Designing a nanobody against a Caballeronia arvi protein

The target is the reductase C-terminal domain-containing protein from Caballeronia arvi.

Target sequence: MAGIPRAGDAVFARTSPEDSGATVLHVRGDLLVGVETINRPRNFLLARTAINRGQRLDVDLFGQGAQPLNAALL

Starting nanobody, numbered sequentially rather than by an antibody scheme: QVQLQESGGGLVQAGGSLRLSCAASGSDRVLEAMGWYRQAPGKQRELVAHSKKDGTTYYADSVKGRFTISRDNAKNTVYLQMNSLKPEDTAVYYCNAFELTASRRLKKYWGQGTQVTVSS

Computed backbone of the complex, before any changes:
Amino acid sequence: MAGIPRAGDAVFARTSPEDSGATVLHVRGDLLVGVETINRPRNFLLARTAINRGQRLDVDLFGQGAQPLNAALL
Amino acid sequence: QVQLQESGGGLVQAGGSLRLSCAASGSDRVLEAMGWYRQAPGKQRELVAHSKKDGTTYYADSVKGRFTISRDNAKNTVYLQMNSLKPEDTAVYYCNAFELTASRRLKKYWGQGTQVTVSS
């Protein structure tokens, strides 16, 4: 997918059974270091850009699932 | 320790305006992000707006075009200009901030909240 996750990185996921969508983020010390998606091309592009820029994730907001990914990217 | 102090809340009629301020103290560094959440009675706290260190912003759909976040990095202060207020904007508004510590970890802070009440 995108990024270079390592063993020990934290993993946060959103899934949507209704359309089989998924977004899986890999986080190291709050830094977004990896992304995997199913049926979520906008999230993939946002996360790939964030990884390349060295952006950090508000893991609490992402874990709540109510807000778009771009709201949780710092 | 970062401490956040909100001000500017109050009672206003629908269609009116308020400006919230939140000053951060206790850090010599520009904070990574500052922003506003709100919580209405019986509802979950929701993100209203963020302003990031690089100047980019995020707005919840429910406030786009009506609310404007701005930031004074020299004062570590964030502002929320709320125009065209509606009764559904009634909530306690909380300032939120992220500090990037010397260990390169984010630390999250909350203010005490300021009440905004919009009467019809």
């Amino acid at each position: 997918m995108a990024g270079i996750p390592r063993a020990g990185d934290a993993v946060f996921a959103r899934t949507s059974p209704e359309d089989s969508g998924a977004t899986v983020l890999h986080v190291r010390g709050d830094l977004l270091v990896g992304v995997e998606t199913i049926n979520r091309p906008r999230n993939f592009l946002l996360a790939r850009t964030a990884i390349n820029r060295g952006q950090r994730l508000d893991v609490d907001l992402f874990g709540q699932g109510a807000q778009p990914l771009n709201a949780a990217l710092l | 320790q970062v401490q956040l102090q909100e001000s500017g809340g109050g009672l206003v009629q629908a269609g009116g305006s308020l400006r919230l301020s939140c000053a951060a103290s206790g850090s010599d560094r520009v904070l990574e992000a500052m922003g506003w959440y709100r919580q209405a009675p019986g509802k979950q706290r929701e993100l209203v707006a963020h302003s990031k260190k690089d100047g980019t912003t995020y707005y919840a759909d429910s406030v786009k075009g009506r609310f404007t976040i701005s930031r004074d990095n020299a004062k570590n202060t964030v502002y929320l200009q709320m125009n065209s207020l509606k009764p559904e904007d009634t909530a306690v508004y909380y300032c939120n901030a992220f500090e990037l510590t010397a260990s390169r970890r984010l630390k999250k802070y909350w203010g005490q909240g300021t009440q905004v009440t919009v009467s019809s």

Every structure and outcome here is a computer prediction, with nothing measured in a lab.

Q: Do the binder changes K52R, A102R and S103L weaken the starting design's interaction with the target?

A: No, the predicted interaction tightens. In CDR2, K52 hydrogen-bonds to the target's L73 backbone and rests against L74. The longer arginine does the same and also bonds to target N70, a plausible source of the gain. CDR3 positions 102 and 103 make no lasting contact before or after, but may contribute. This mutant becomes the template, the best design so far, on which further changes are made.

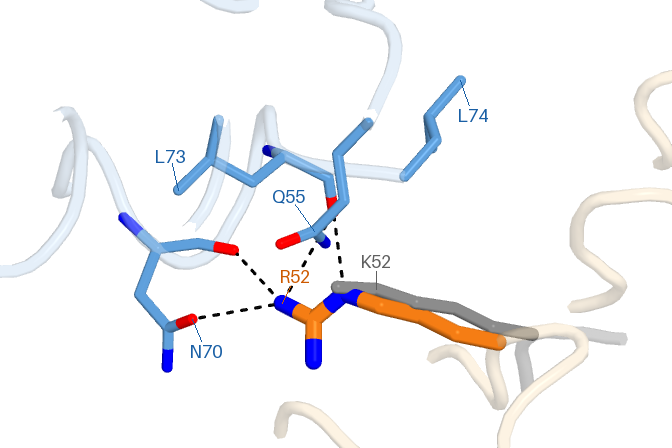
K52R near target Q55, N70, L73 and L74, with the old side chain gray, the new one orange and the target blue. In every panel, a dashed line is a polar contact in that particular model; the description keeps to bonds found in a majority of the models.

Q: Is the Y58N, K108N mutant a stronger binder than the template?

A: No, it is predicted to be far weaker. The template's Y58 lies against target P68, N70 and A71, while its K108 forms salt bridges with target D58 and D60. The mutant cannot be placed reliably, perhaps because asparagine supplies neither a broad ring nor a charge.

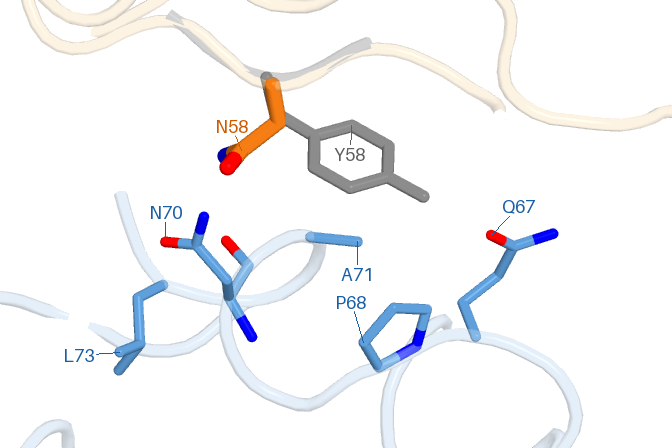
Y58N overlaid on the template's pose, near target Q67, P68, N70, A71 and L73.

Q: With H50M and L106R, is binding tightened or loosened?

A: Greatly loosened, by the look of the prediction. H50 touches target A71. L106, in CDR3, nestles against target D30 and R56, its backbone bonding to D30. An arginine there might repel R56, but no dependable complex emerges to show it.

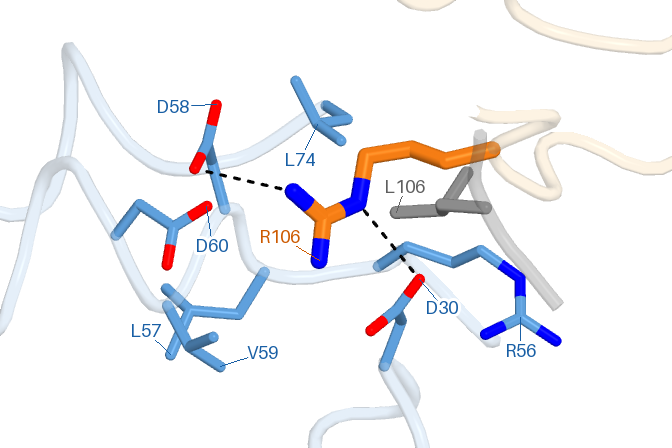
L106R with nearby target residues, including D30, R56 and L74.

Q: Do A33V and R52K weaken the interaction?

A: No, the modelled interaction tightens, and this becomes the template. In CDR1, valine fits against target L74, which alanine only grazed, suggesting better hydrophobic packing. Lysine gives up arginine's bonds to target N70, while framework R45 and L47 gain contacts with target Q64, L61 and Q67.

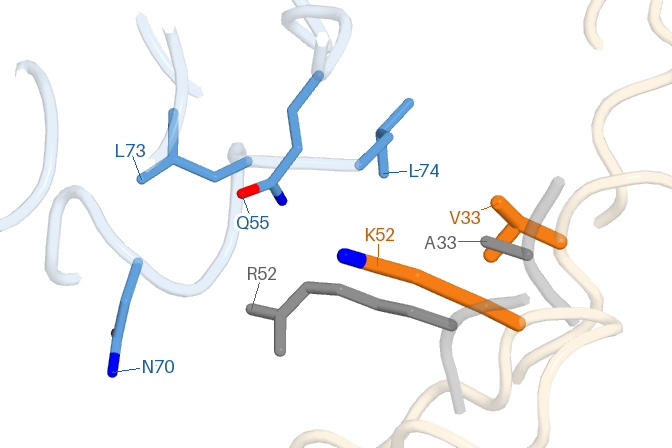
R52K and A33V near target Q55, N70, L73 and L74.

Q: Does the R104K, R105G, L106K mutant bind more strongly than the template?

A: No, predicted binding is much weaker, with no trustworthy structure. In the template, R104's backbone bonds to target R56, and R105 lies against target G29 and pairs with D30. Glycine cannot form that salt bridge, and K106 would bring positive charge toward target R56.

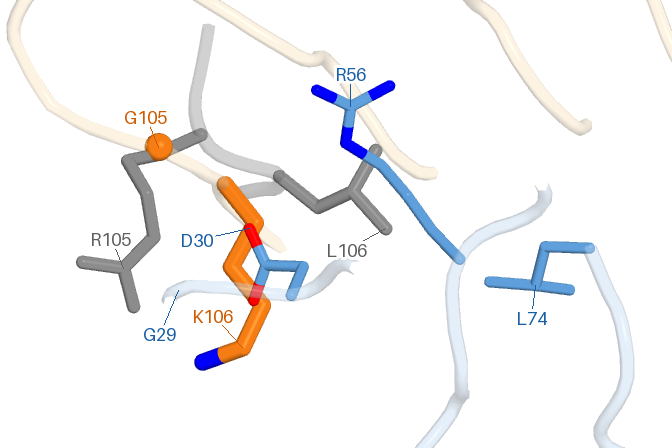
L106K and R105G overlaid on the template's pose, near target G29, D30, R56 and L74.

Q: Do V33I, Y58L and L106K tighten or loosen binding?

A: They loosen it sharply in the prediction. Each replaces a packing residue: V33 on target L74, Y58 on target N70 and A71, and L106 on target D30 and R56. The mutant's placement is uncertain, so no single change can be blamed.

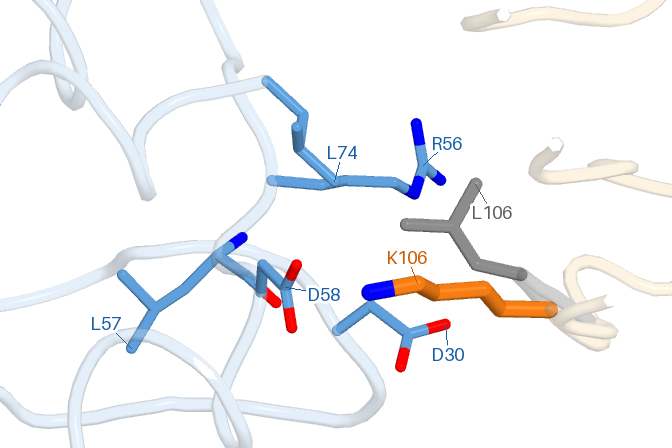
L106K overlaid on the template's pose, near target D30, R56, L57, D58 and L74.

Q: Do V33L and R104I weaken the interaction?

A: Yes, the computed interaction is far weaker. L33 still meets target L74, and I104 keeps the backbone bond to target R56 while removing a like charge. Contacts shift elsewhere, with binder L47 losing target Q67 and A71, so the larger L33 may nudge the binder aside.

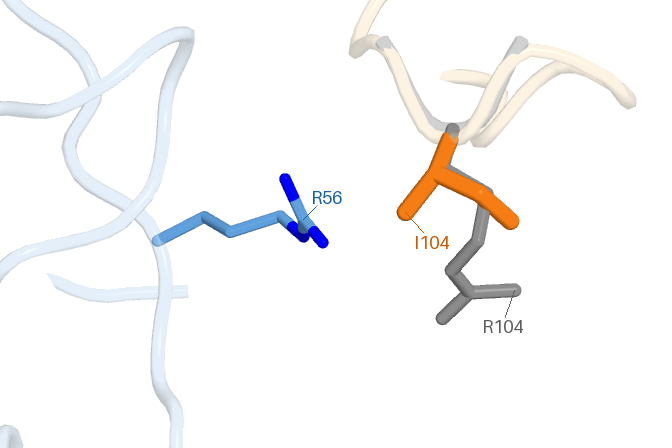
R104I beside target R56.

Q: Is the V33A, L103S mutant a stronger binder?

A: No, it is expected to be far weaker. Alanine hardly reaches target L74, and the framework contacts with target Q64, L61 and Q67 vanish. Position 103 has no stable contact either way, which points toward valine's loss as the cause.

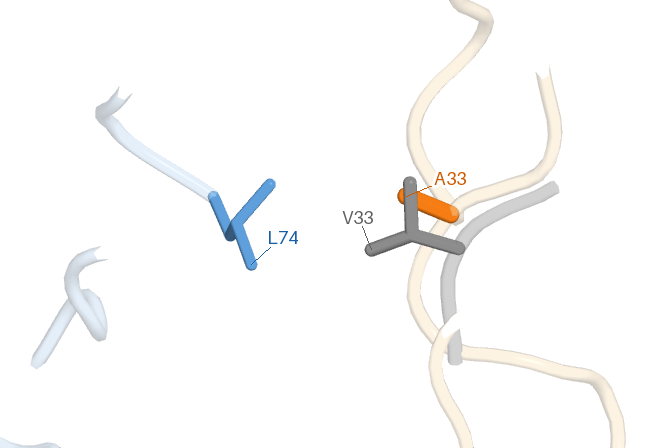
V33A beside target L74.

Q: With R105Y and L106F, is binding tightened or loosened?

A: Much loosened, the prediction suggests, leaving no clear binding arrangement. Tyrosine cannot replace R105's salt bridge to target D30, and phenylalanine may fit poorly where leucine meets target D30 and R56.

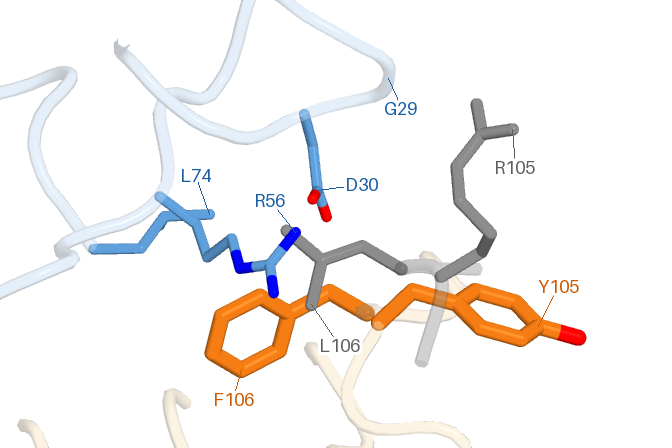
L106F and R105Y near target G29, D30, R56 and L74.

Q: Do Y58D and F98Y weaken the interaction?

A: Yes, severely, as modelled. In CDR3, Y98 keeps phenylalanine's packing on target D58 and L74 and adds a hydrogen bond to that aspartate. However, the binder's new D58 only brushes target N70 and loses A71. Losing the ring probably outweighs the added bond.

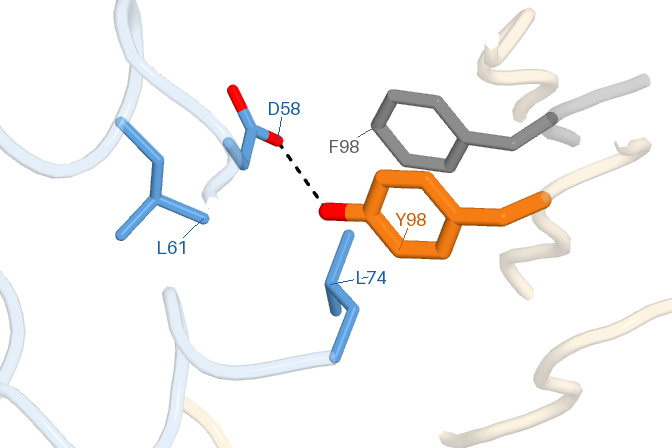
F98Y near target D58, L61 and L74.

Q: Is the K52R, R105K mutant stronger than the template?

A: No, its predicted binding is far weaker. This time R52 merely matches lysine's contacts with target L73 and L74. K105 keeps its charge but loses the salt bridge to target D30, suggesting that arginine's reach and shape matter there.

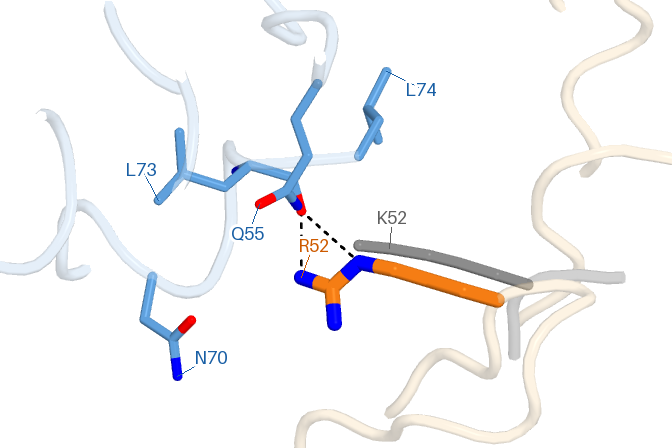
K52R near target Q55, N70, L73 and L74.

Q: With Y58F, L100I and R105G, is binding tightened or loosened?

A: Loosened, going by the prediction. F58 retains the ring's packing and adds target P68, but I100 largely slips off target R56 and G105 forfeits the salt bridge to target D30. The setback is milder than with K105, which these contacts do not explain.

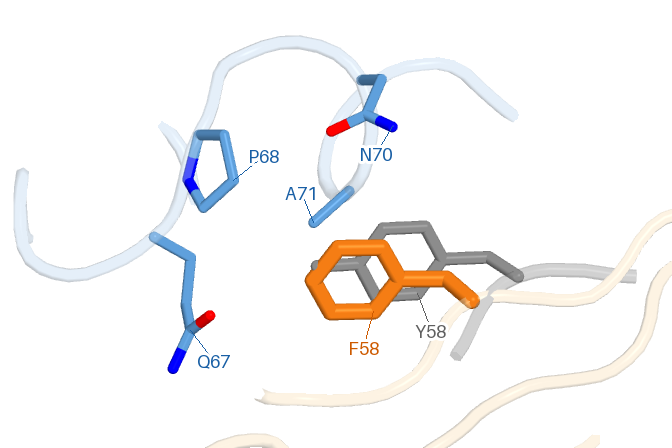
Y58F near target Q67, P68, N70 and A71.

Q: Do V33P and L106Y weaken the interaction?

A: Yes, the predicted loss is large, and the binder finds no convincing position. Proline may distort the backbone where valine meets target L74, while tyrosine may be too bulky for leucine's place against target D30 and R56.

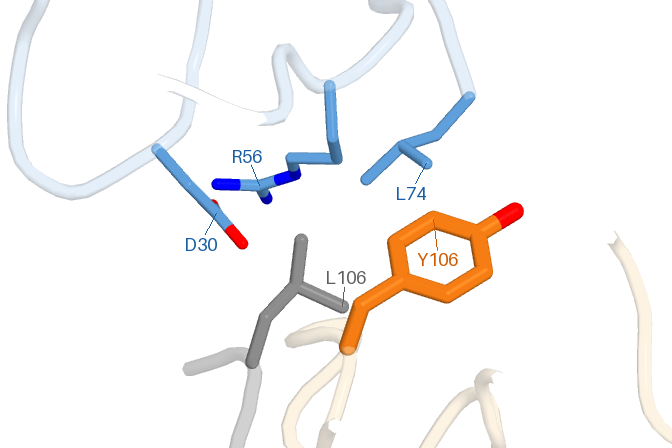
L106Y near target D30, R56 and L74.

Q: Is the L100G, L106H mutant a stronger binder?

A: No, it is computed to be much weaker. Glycine removes L100's packing against target R56. H106 keeps the backbone bond to target D30 and still touches R56, but stops packing against D30. Framework contacts also fall away, so poorer packing overall is a likely cause.

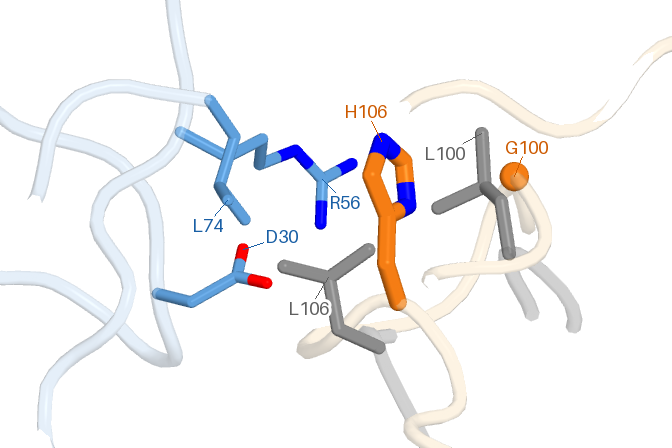
L106H and L100G near target D30, R56 and L74.

Q: Do R105L and L106T tighten or loosen binding?

A: They loosen predicted binding greatly, leaving the complex ill defined. L105 has no charge to offer target D30, and the smaller threonine probably covers less of target D30 and R56 than L106 does.

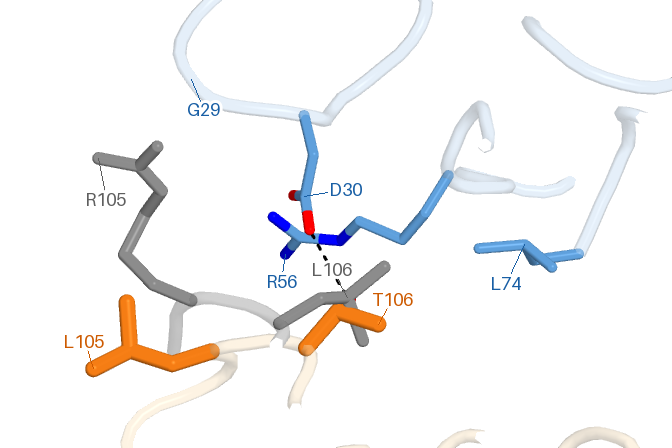
L106T and R105L near target G29, D30, R56 and L74.

Q: Do Y58T and R104K weaken the interaction?

A: Yes, the modelled interaction is far weaker. K104 preserves the backbone bond to target R56, but T58 only skims target N70, where tyrosine covers both N70 and A71. The missing ring again seems the likelier cause.

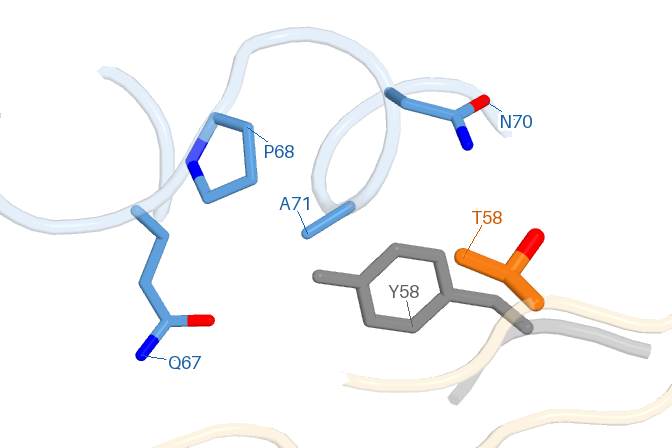
Y58T near target Q67, P68, N70 and A71.

Q: Is the R105Q, L106N mutant stronger than the template?

A: No, far weaker binding is predicted, without a reliable structure. These neutral amides can form hydrogen bonds, but that seems a poor substitute for R105's charge pairing with target D30 and L106's packing beside it.

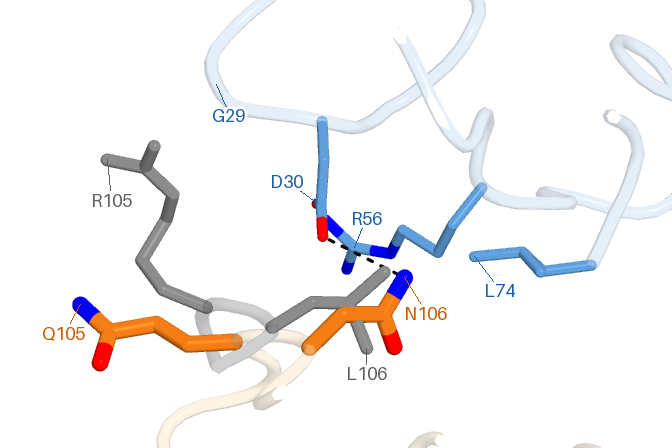
L106N and R105Q near target G29, D30, R56 and L74.

Q: With Y58W and L100M, is binding tightened or loosened?

A: Tightened, by the look of the model, and both changes enter the template. Tryptophan keeps tyrosine's packing on target N70 and A71 and adds a hydrogen bond to N70. Methionine lies against target R56 as leucine did. The larger ring and its bond may explain the gain, though neither change is tested alone.

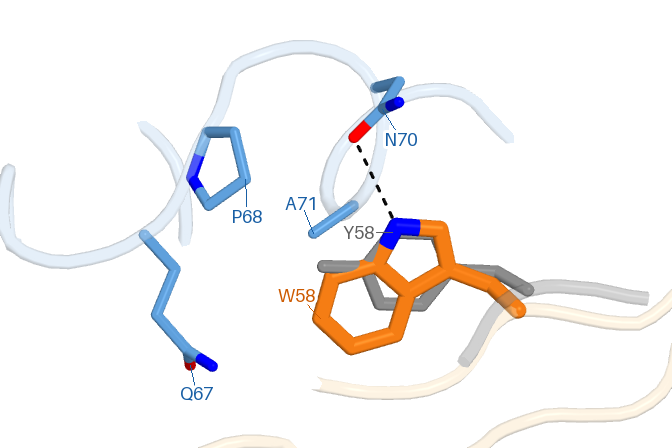
Y58W near target Q67, P68, N70 and A71.

Q: Do W58Y and L106Y weaken the interaction?

A: Yes, the predicted interaction weakens greatly, and the binder's position becomes uncertain. The mutant gives up the tryptophan that bonds to target N70, but earlier templates tolerate Y58. Suspicion therefore falls mainly on replacing L106 against target D30 and R56.

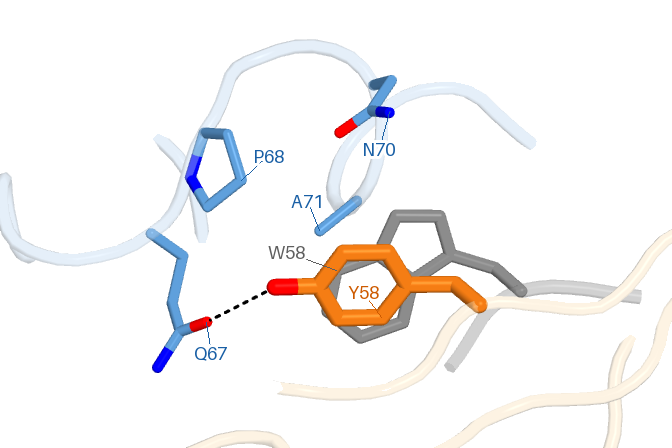
W58Y near target Q67, P68, N70 and A71.

The best design carries A33V, Y58W, L100M, A102R and S103L. It is predicted to bind far better than the starting nanobody, with a confidently modelled interface.

Final sequence: QVQLQESGGGLVQAGGSLRLSCAASGSDRVLEVMGWYRQAPGKQRELVAHSKKDGTTWYADSVKGRFTISRDNAKNTVYLQMNSLKPEDTAVYYCNAFEMTRLRRLKKYWGQGTQVTVSS

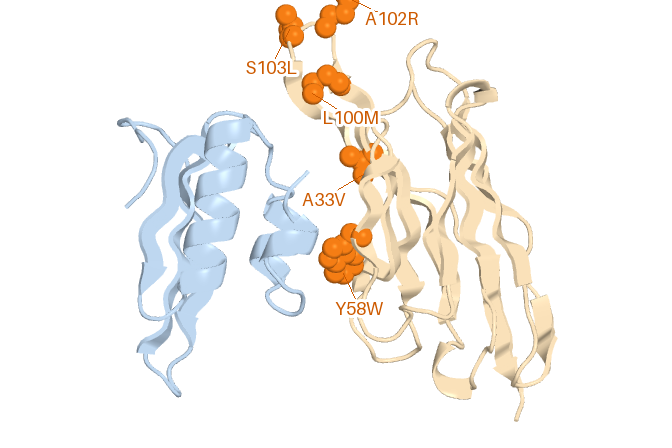
The final complex, with the target pale blue, the binder pale orange and side chains that differ from the start as orange spheres.

The predictions favor a binder that meets the target's aspartates with positive charge: R105 for target D30, and K108 for target D58 and D60. They favor leucine at binder position 106, against target D30 and R56, and methionine or leucine at 100, also against R56. Around target L74 they favor the binder's compact V33 and aromatic F98, with K52 bonding to the target's L73 backbone. Binder position 58 does best with an aromatic ring over target N70 and A71, tryptophan in the best design. Framework Y37, Q44, R45 and L47 complete the interface, while R102 and L103 come along without a demonstrated role.

The predictions argue against replacing binder L106 or R105, putting a small polar residue at 58, or shrinking or enlarging V33. Because every mutant combines changes, these preferences are inferences from recurring patterns.